# Substitutions in a minibinder against a GNAT family acetyltransferase

The target is an acetyltransferase of the GNAT family, whose members typically transfer an acetyl group from acetyl-CoA to a substrate.

Target sequence: MIRDLRLDDRNVFLSMVKDFYSSDAVAHSVDPQHFEATFAAAMEKSPFLRALMMEEEGKPAGYALLSFTYSNEAGGLVVLIEEVYLSEACRGMGYGHQFFEFLEQEYPSAKRFRLEARKQNENAIRLYQRLGYEVLDYLQMVKDA

Starting design, a 76-residue minibinder: GMLDVLRKILSFYKSIKPKDVSDEEAAALKTVVFSLNEYLVANFGALGGTADYKEILKIYQELTRILDAVREPKRQ

Co-folded model of the target and the binder:
Amino acid sequence: MIRDLRLDDRNVFLSMVKDFYSSDAVAHSVDPQHFEATFAAAMEKSPFLRALMMEEEGKPAGYALLSFTYSNEAGGLVVLIEEVYLSEACRGMGYGHQFFEFLEQEYPSAKRFRLEARKQNENAIRLYQRLGYEVLDYLQMVKDA
Amino acid sequence: GMLDVLRKILSFYKSIKPKDVSDEEAAALKTVVFSLNEYLVANFGALGGTADYKEILKIYQELTRILDAVREPKRQ
């Protein structure tokens, strides 16, 4: 079951986010104060962010963070899947597939769903390709302010 | 205008307990919330500093909290 993050999820959310940022899914360390700011933005219902809790039998199984933008190339709303995390006990049980089905049902007006995956994460990339995702052939570049 | 309509929509949904929102009312609320999200994202750059935009943002935030409460699974 997938639902919006609640105020009483704070401790479990922060624990899962810490685990995610300790994993091979992430290339860089992050100031833990960013996790607090993200939680606050989710509780305030920022239009740029949506935080979701994934549950199995009422118990936390994972989380997802979405962001939103407009793309002329896509012709409208783009849903960015910023992070998707499943606890170790819940991996490989079809919850990832259920999450992507949820997104398509939740955002029927979206023109593009976009995500990032590290090149070495071959299993995740194969899943995304089975779900209809294709490599977007652009180099990503950043400059931190 | 748009803001007067949104104020009336907010007032209506605040007057109803989430459990008492009908399926038709929940679908309409979802449409409004998702449309407002798209508007706020698309117009942030041009209008984000305006008083009207800021009020629309507040209405969106309140309606989203109501929608989340309406959409929670029943456990009775």

The site centered on a target loop running from Lys45 to Phe48, beside a strand carrying Phe68, Thr69 and Tyr70. Glu106 and Tyr107 lay on one flank, and the charged Asp4 and Arg6 on another. The binder faced this surface with its second and third helices.

All structures and effects here came from computational prediction, and none was confirmed by experiment. Each trial was built on and compared with the working design, the best one up to that point.

## Trial 1: F34Y, N37V and F44Y

These three substitutions in the binder's helix 2 were disfavored by the calculation. Phe34 had rested against target Glu106 and Tyr107, Phe44 against Phe48, and Asn37 had only grazed Pro47 and Phe68. The variant added two hydroxyls and removed an amide, but it could not be placed reliably on the target, so the cause remained open.

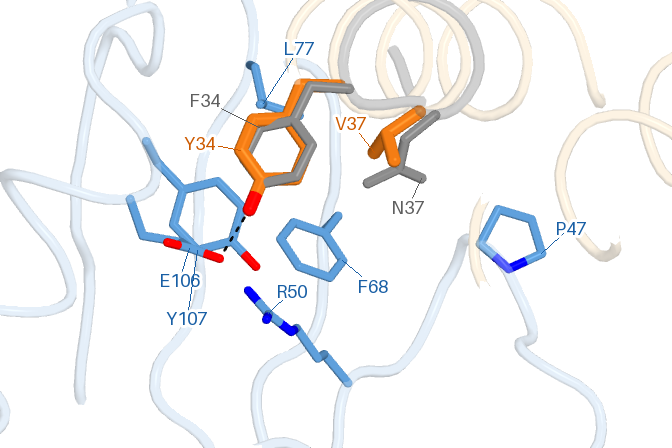
F34Y and N37V near target Pro47, Phe68, Glu106 and Tyr107, with old side chains gray, new ones orange and target residues blue. Here and below, any dashes link polar atoms that lie close in one sampled model; only those that persist from model to model count as bonds in the text.

## Trial 2: E38D and R71K

E38D in helix 2, with R71K in helix 3, underperformed in silico. Glu38 had touched target Leu77 and hydrogen-bonded to Ser109, while Arg71 formed a salt bridge with Glu106. Both substitutions preserved charge but shortened reach, which may have mattered. No dependable pose emerged.

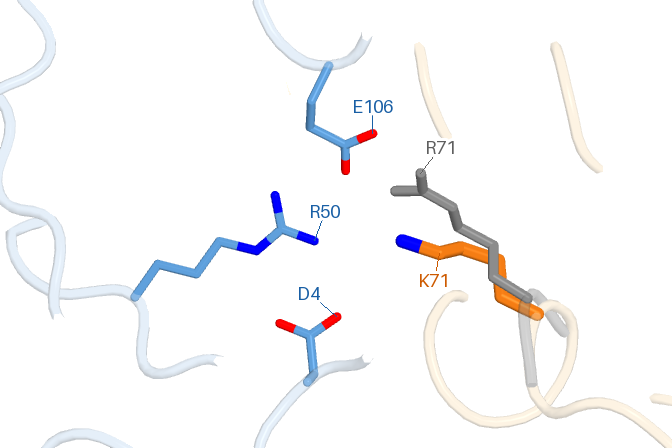
R71K with target Asp4, Arg50 and Glu106.

## Trial 3: V41K

The calculation disfavored V41K, in helix 2. Val41 had nestled against target Phe48, Phe68 and Thr69, and with lysine the binding mode became uncertain. A long, charged side chain probably suited this largely aromatic patch poorly.

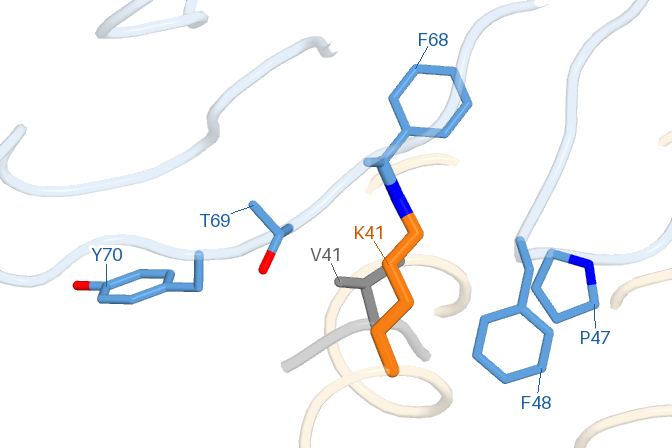
V41K among target Pro47, Phe48, Phe68, Thr69 and Tyr70.

## Trial 4: F44G, Y60H and D68L

Combining F44G in helix 2 with Y60H and D68L in helix 3 was strongly disfavored. The variant gave up the ring that met target Phe48, shrank the one against Pro47, and removed the acid paired with Lys45. Glycine also tends to destabilize helices. Any of these could explain the lack of a convincing complex.

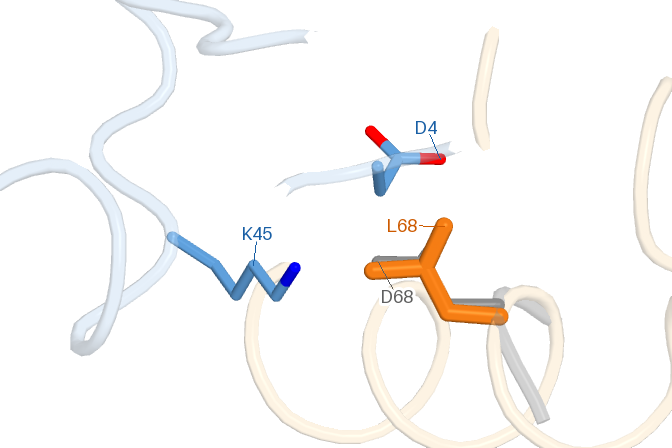
D68L near target Asp4 and Lys45, with the variant laid onto the earlier design's pose.

## Trial 5: N37F and R71L

With N37F in helix 2 and R71L in helix 3, the design underperformed in silico. Phenylalanine added bulk where Asn37 had brushed target Pro47 and Phe68, and leucine could not replace Arg71's salt bridge to Glu106. The pose was too uncertain to separate the two effects.

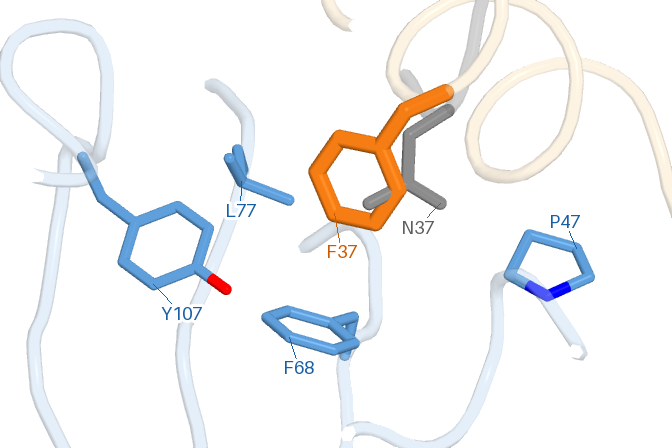
N37F beside target Pro47, Phe68, Leu77 and Tyr107.

## Trial 6: F34Y and D68N

This pair, one substitution on each interface helix, was disfavored by the calculation. Tyr34 added a hydroxyl to the ring facing target Glu106 and Tyr107. Asn68 removed a charge that sat awkwardly near Asp4 but also paired with Lys45. Losing that pairing may have outweighed the relief, although no reliable structure was available to check.

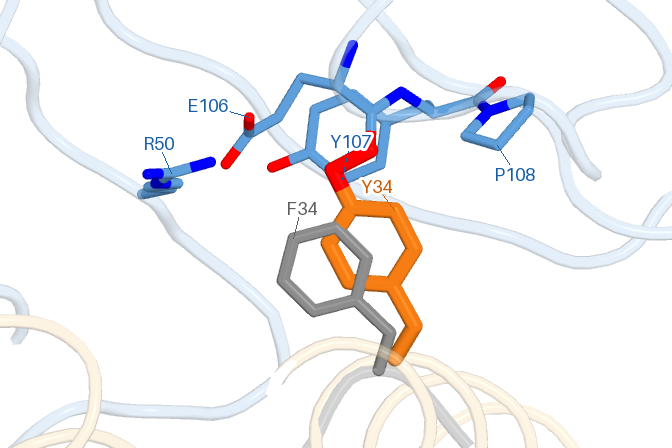
F34Y with target Arg50, Glu106, Tyr107 and Pro108.

## Trial 7: V41T

V41T, in helix 2, underperformed in silico. Threonine has nearly the shape of valine, with a hydroxyl replacing one methyl, yet the variant found no well-defined placement. This suggested that the patch around target Phe48 and Phe68 preferred a nonpolar partner.

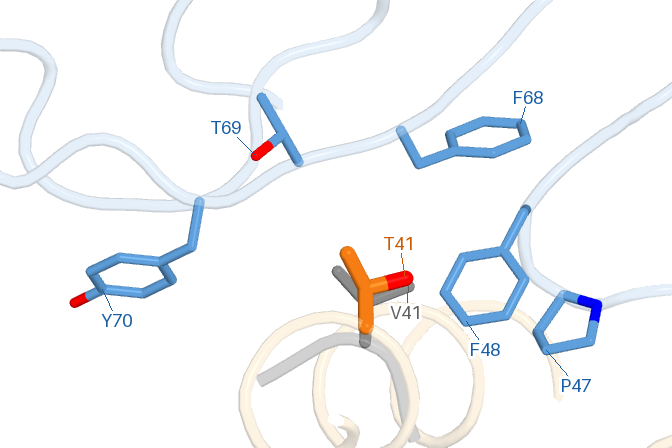
V41T facing target Phe48, Phe68 and Thr69.

## Trial 8: E38K and R71W

The calculation disfavored E38K in helix 2 together with R71W in helix 3. The first reversed the charge of the hydrogen-bond partner of target Ser109, and the second put a bulky neutral ring in place of a salt bridge to Glu106. No trustworthy pose resulted, and the starting sequence remained the working design.

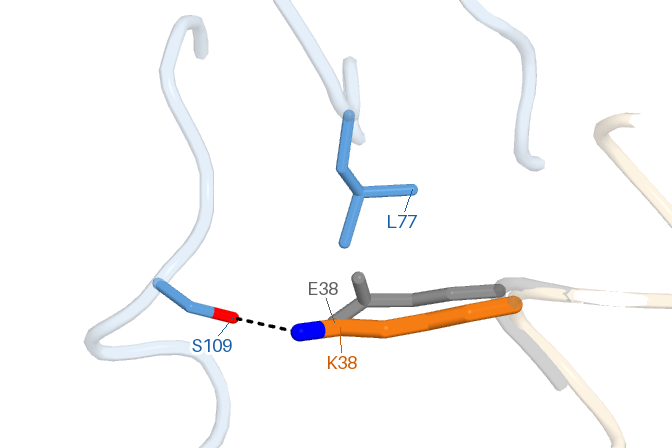
E38K next to target Leu77 and Ser109.

## Trial 9: N37Q and D68E

N37Q in helix 2 and D68E in helix 3 outperformed the working design in silico by a wide margin. Each added one methylene. Where Asn37 had made only glancing contact, Gln37 lay against target Pro47 and Phe68 and hydrogen-bonded to the Pro47 backbone. Glu68 kept the salt bridge to Lys45 and now also leaned on that residue, while staying near Asp4. Extra reach plausibly helped at either or both positions, and both substitutions were carried forward.

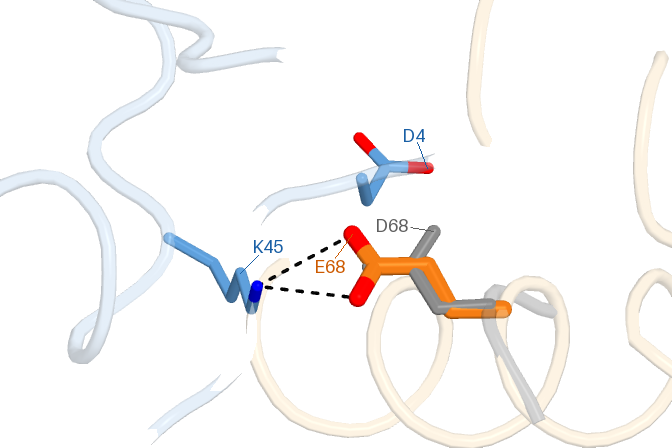
D68E with target Asp4 and Lys45.

## Trial 10: E68W

E68W, in helix 3, was disfavored by the calculation. The tryptophan hydrogen-bonded to target Asp4 and touched Lys45 and Arg50, but the Lys45 salt bridge disappeared, as did binder Phe34's contact with Tyr107. Charge pairing appeared to be worth more here than a large contact surface.

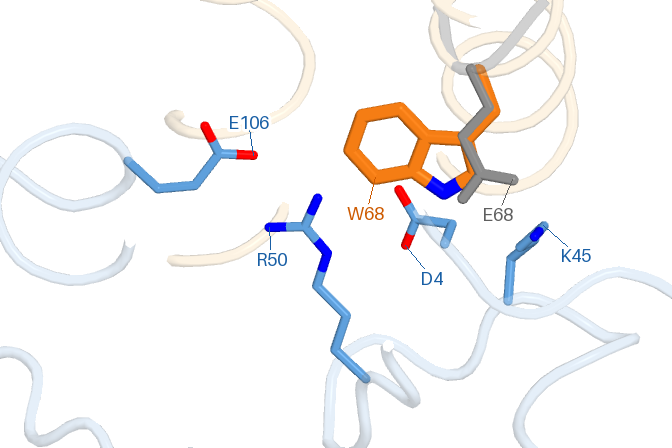
E68W among target Asp4, Lys45, Arg50 and Glu106.

## Trial 11: Y60V and T64S

These two helix 3 substitutions underperformed badly in silico. Tyr60 had covered target Pro47, a common pairing of aromatic ring and proline, and Thr64 had rested on Lys45. Smaller side chains probably left the loop less supported, though the modelled pose was unreliable.

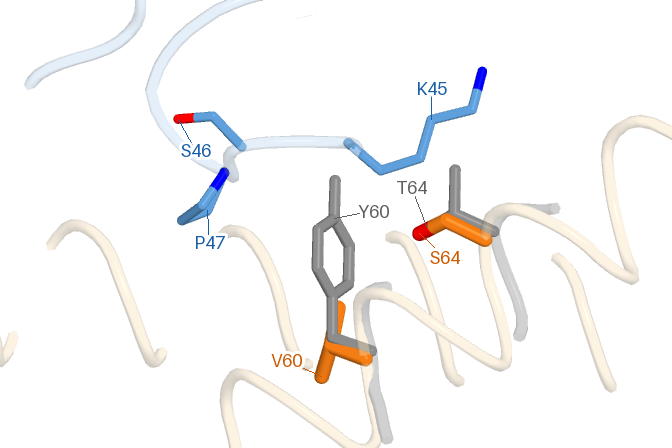
Y60V and T64S along target Lys45, Ser46 and Pro47.

## Trial 12: V41M and E68R

The calculation strongly disfavored V41M in helix 2 with E68R in helix 3. Methionine is nonpolar but longer than valine and may have crowded target Phe48 and Phe68. Arginine put a positive charge where Glu68 had paired with Lys45. Without a credible pose, neither could be singled out.

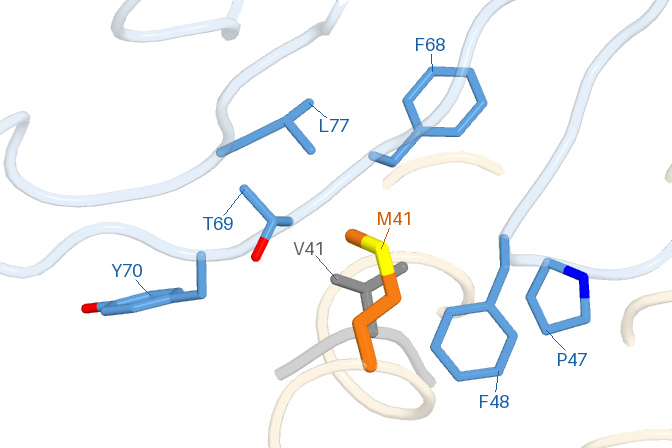
V41M near target Phe48, Phe68, Thr69 and Tyr70.

## Trial 13: V41N, A42W and K74M

V41N and A42W in helix 2, plus K74M in helix 3, underperformed in silico. Asn41 hydrogen-bonded to the backbone of target Pro47 and still met Phe48, but lost Phe68 and Thr69. Trp42 extended alanine's contact with Tyr70 to Thr69 and Leu77, while position 74 had no persistent contact in either form. Elsewhere, binder Lys30 gained a hydrogen bond to the Glu106 backbone, and binder Glu38 lost both Leu77 and Ser109. The gains apparently did not offset the losses.

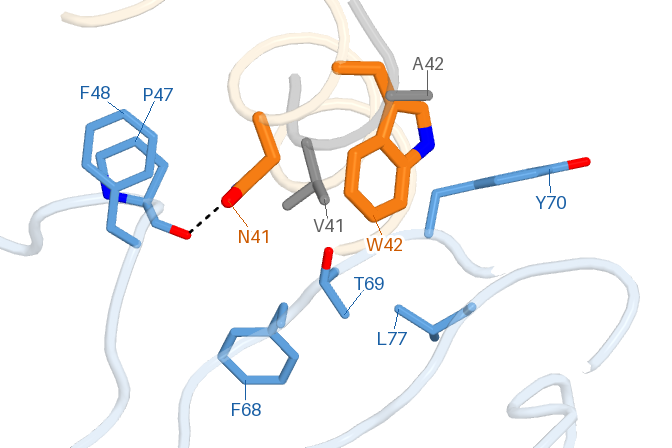
V41N and A42W with target Pro47, Phe48, Phe68, Thr69, Tyr70 and Leu77.

## Trial 14: K14E, F34R and F44H

K14E in helix 1, with F34R and F44H in helix 2, was favored by the calculation. Arg34 kept phenylalanine's contact with target Tyr107 and added a salt bridge and a backbone hydrogen bond to Glu106, despite the nearby positive Arg50. His44 still lay against Phe48, and position 14 made no lasting contact before or after. Binder Lys30 gained contact with Glu106 and a hydrogen bond to the Gln105 backbone, and binder Val41 reached Tyr70. Arg34 offered the most visible explanation but was not tested alone. All three entered the working design.

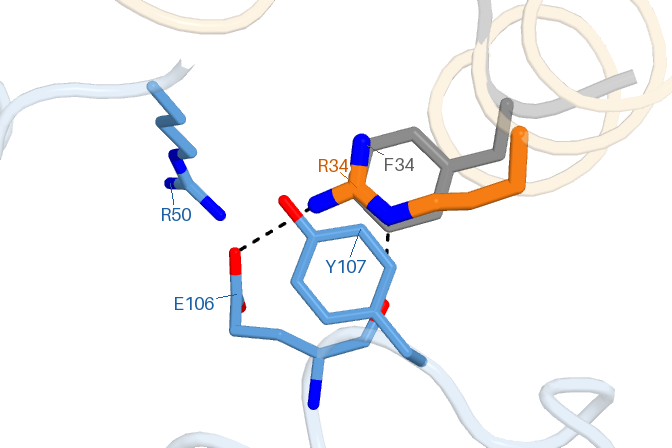
F34R with target Arg50, Glu106 and Tyr107.

## Trial 15: Q37H

Q37H, in helix 2, underperformed in silico. Histidine reproduced glutamine's contacts with target Pro47 and Phe68, including the backbone hydrogen bond. The differences lay further along the helix: binder Arg34 moved away from Arg50 and touched Pro108, and binder Lys30 lost its new contacts with Gln105 and Glu106. The stiffer ring may have shifted the helix slightly.

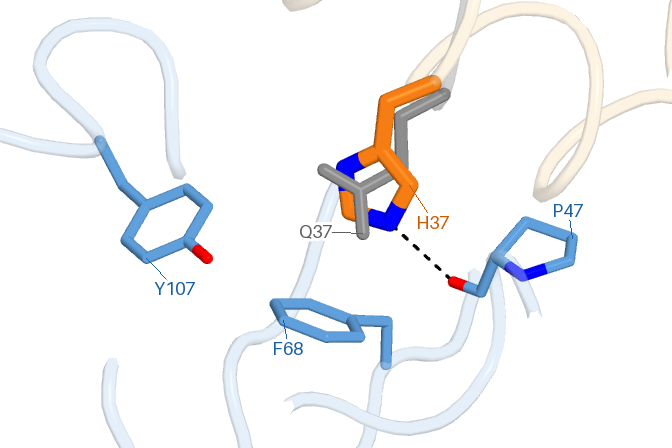
Q37H beside target Pro47, Phe68 and Tyr107.

## Trial 16: R34E, Y53Q and Y60E

R34E in helix 2, with Y53Q and Y60E in helix 3, was heavily disfavored. Glu34 placed an acid where arginine had paired with target Glu106. The other two removed aromatic rings, one that skimmed Phe48 and one that covered Pro47. Repulsion and lost packing were both plausible causes, but the complex could not be modelled with confidence.

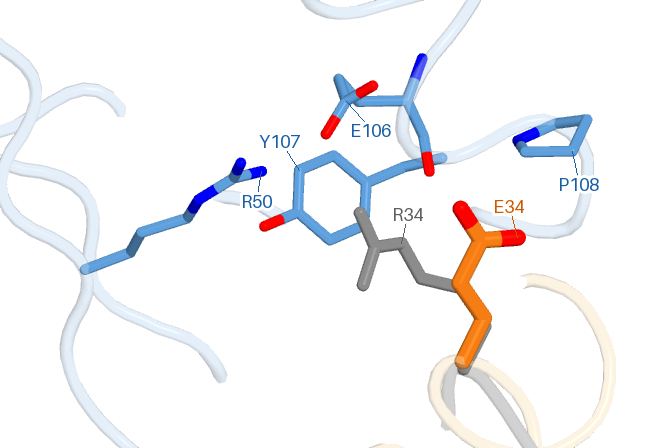
R34E near target Arg50, Glu106 and Tyr107, with the variant overlaid on the earlier design's pose.

## Trial 17: E38D and E68D

Shortening these acids, in helices 2 and 3 respectively, made the design underperform markedly in silico. Asp38 hardly reached target Leu77 and Ser109 and lost the hydrogen bond. Asp68 kept the salt bridge to Lys45 but no longer leaned on it, and binder Glu72 lost a contact with Arg3. With charge unchanged, length seemed to matter at one or both positions.

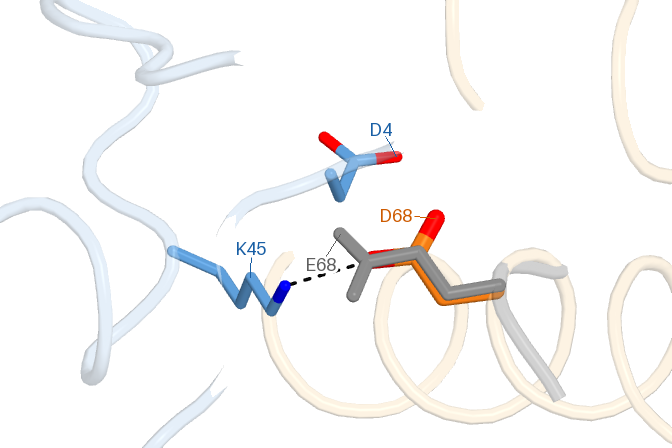
E68D with target Asp4 and Lys45.

## Trial 18: P73A

The calculation favored P73A, near the end of helix 3. Pro73 had touched target Met1 in the starting design, but by now had no stable contact, and neither did alanine. Binder Arg75 gained contact with Met1 and binder Val41 with Pro47, while binder Glu72 lost Arg3. Alanine suits a helix better than proline and may have let this end settle differently, so any benefit was probably indirect. The substitution was kept.

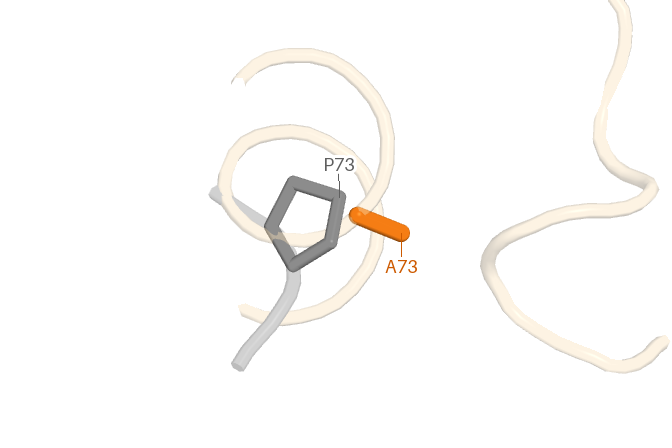
P73A, with no target residue close enough to be drawn.

## The final design

The best design overall came from trial 18 and carried K14E, F34R, N37Q, F44H, D68E and P73A. It far outperformed the starting design in silico, with a confidently predicted interface.

Final sequence: GMLDVLRKILSFYESIKPKDVSDEEAAALKTVVRSLQEYLVANHGALGGTADYKEILKIYQELTRILEAVREAKRQ

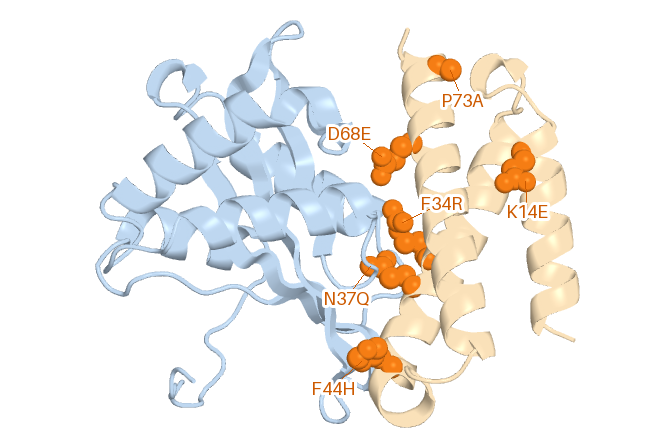
The final complex, with the target pale blue, the binder pale orange and side chains that differ from the start as orange spheres.

## What the target wants from a binder

The predictions favored a compact, nonpolar side chain at binder position 41, facing target Phe48 and Phe68. Lysine and threonine were each disfavored there, as were combinations containing methionine or asparagine. Around target Pro47, the best design used Gln37 for a backbone hydrogen bond and Tyr60 as an aromatic cover, supported by Leu40 and Leu57. Binder His44 met Phe48, while binder Gln61 and Arg65, never varied, hydrogen-bonded to the Glu44 backbone.

Around this core, the favored designs had long side chains of suitable charge: binder Arg34 and Arg71 toward target Glu106, Glu68 toward Lys45, and Glu38 toward Ser109 and Leu77. Alanine was preferred to proline at binder position 73. The predictions argued against shortening, neutralizing or reversing those charged residues, and against removing the ring at position 60, although most of that evidence came from combined substitutions.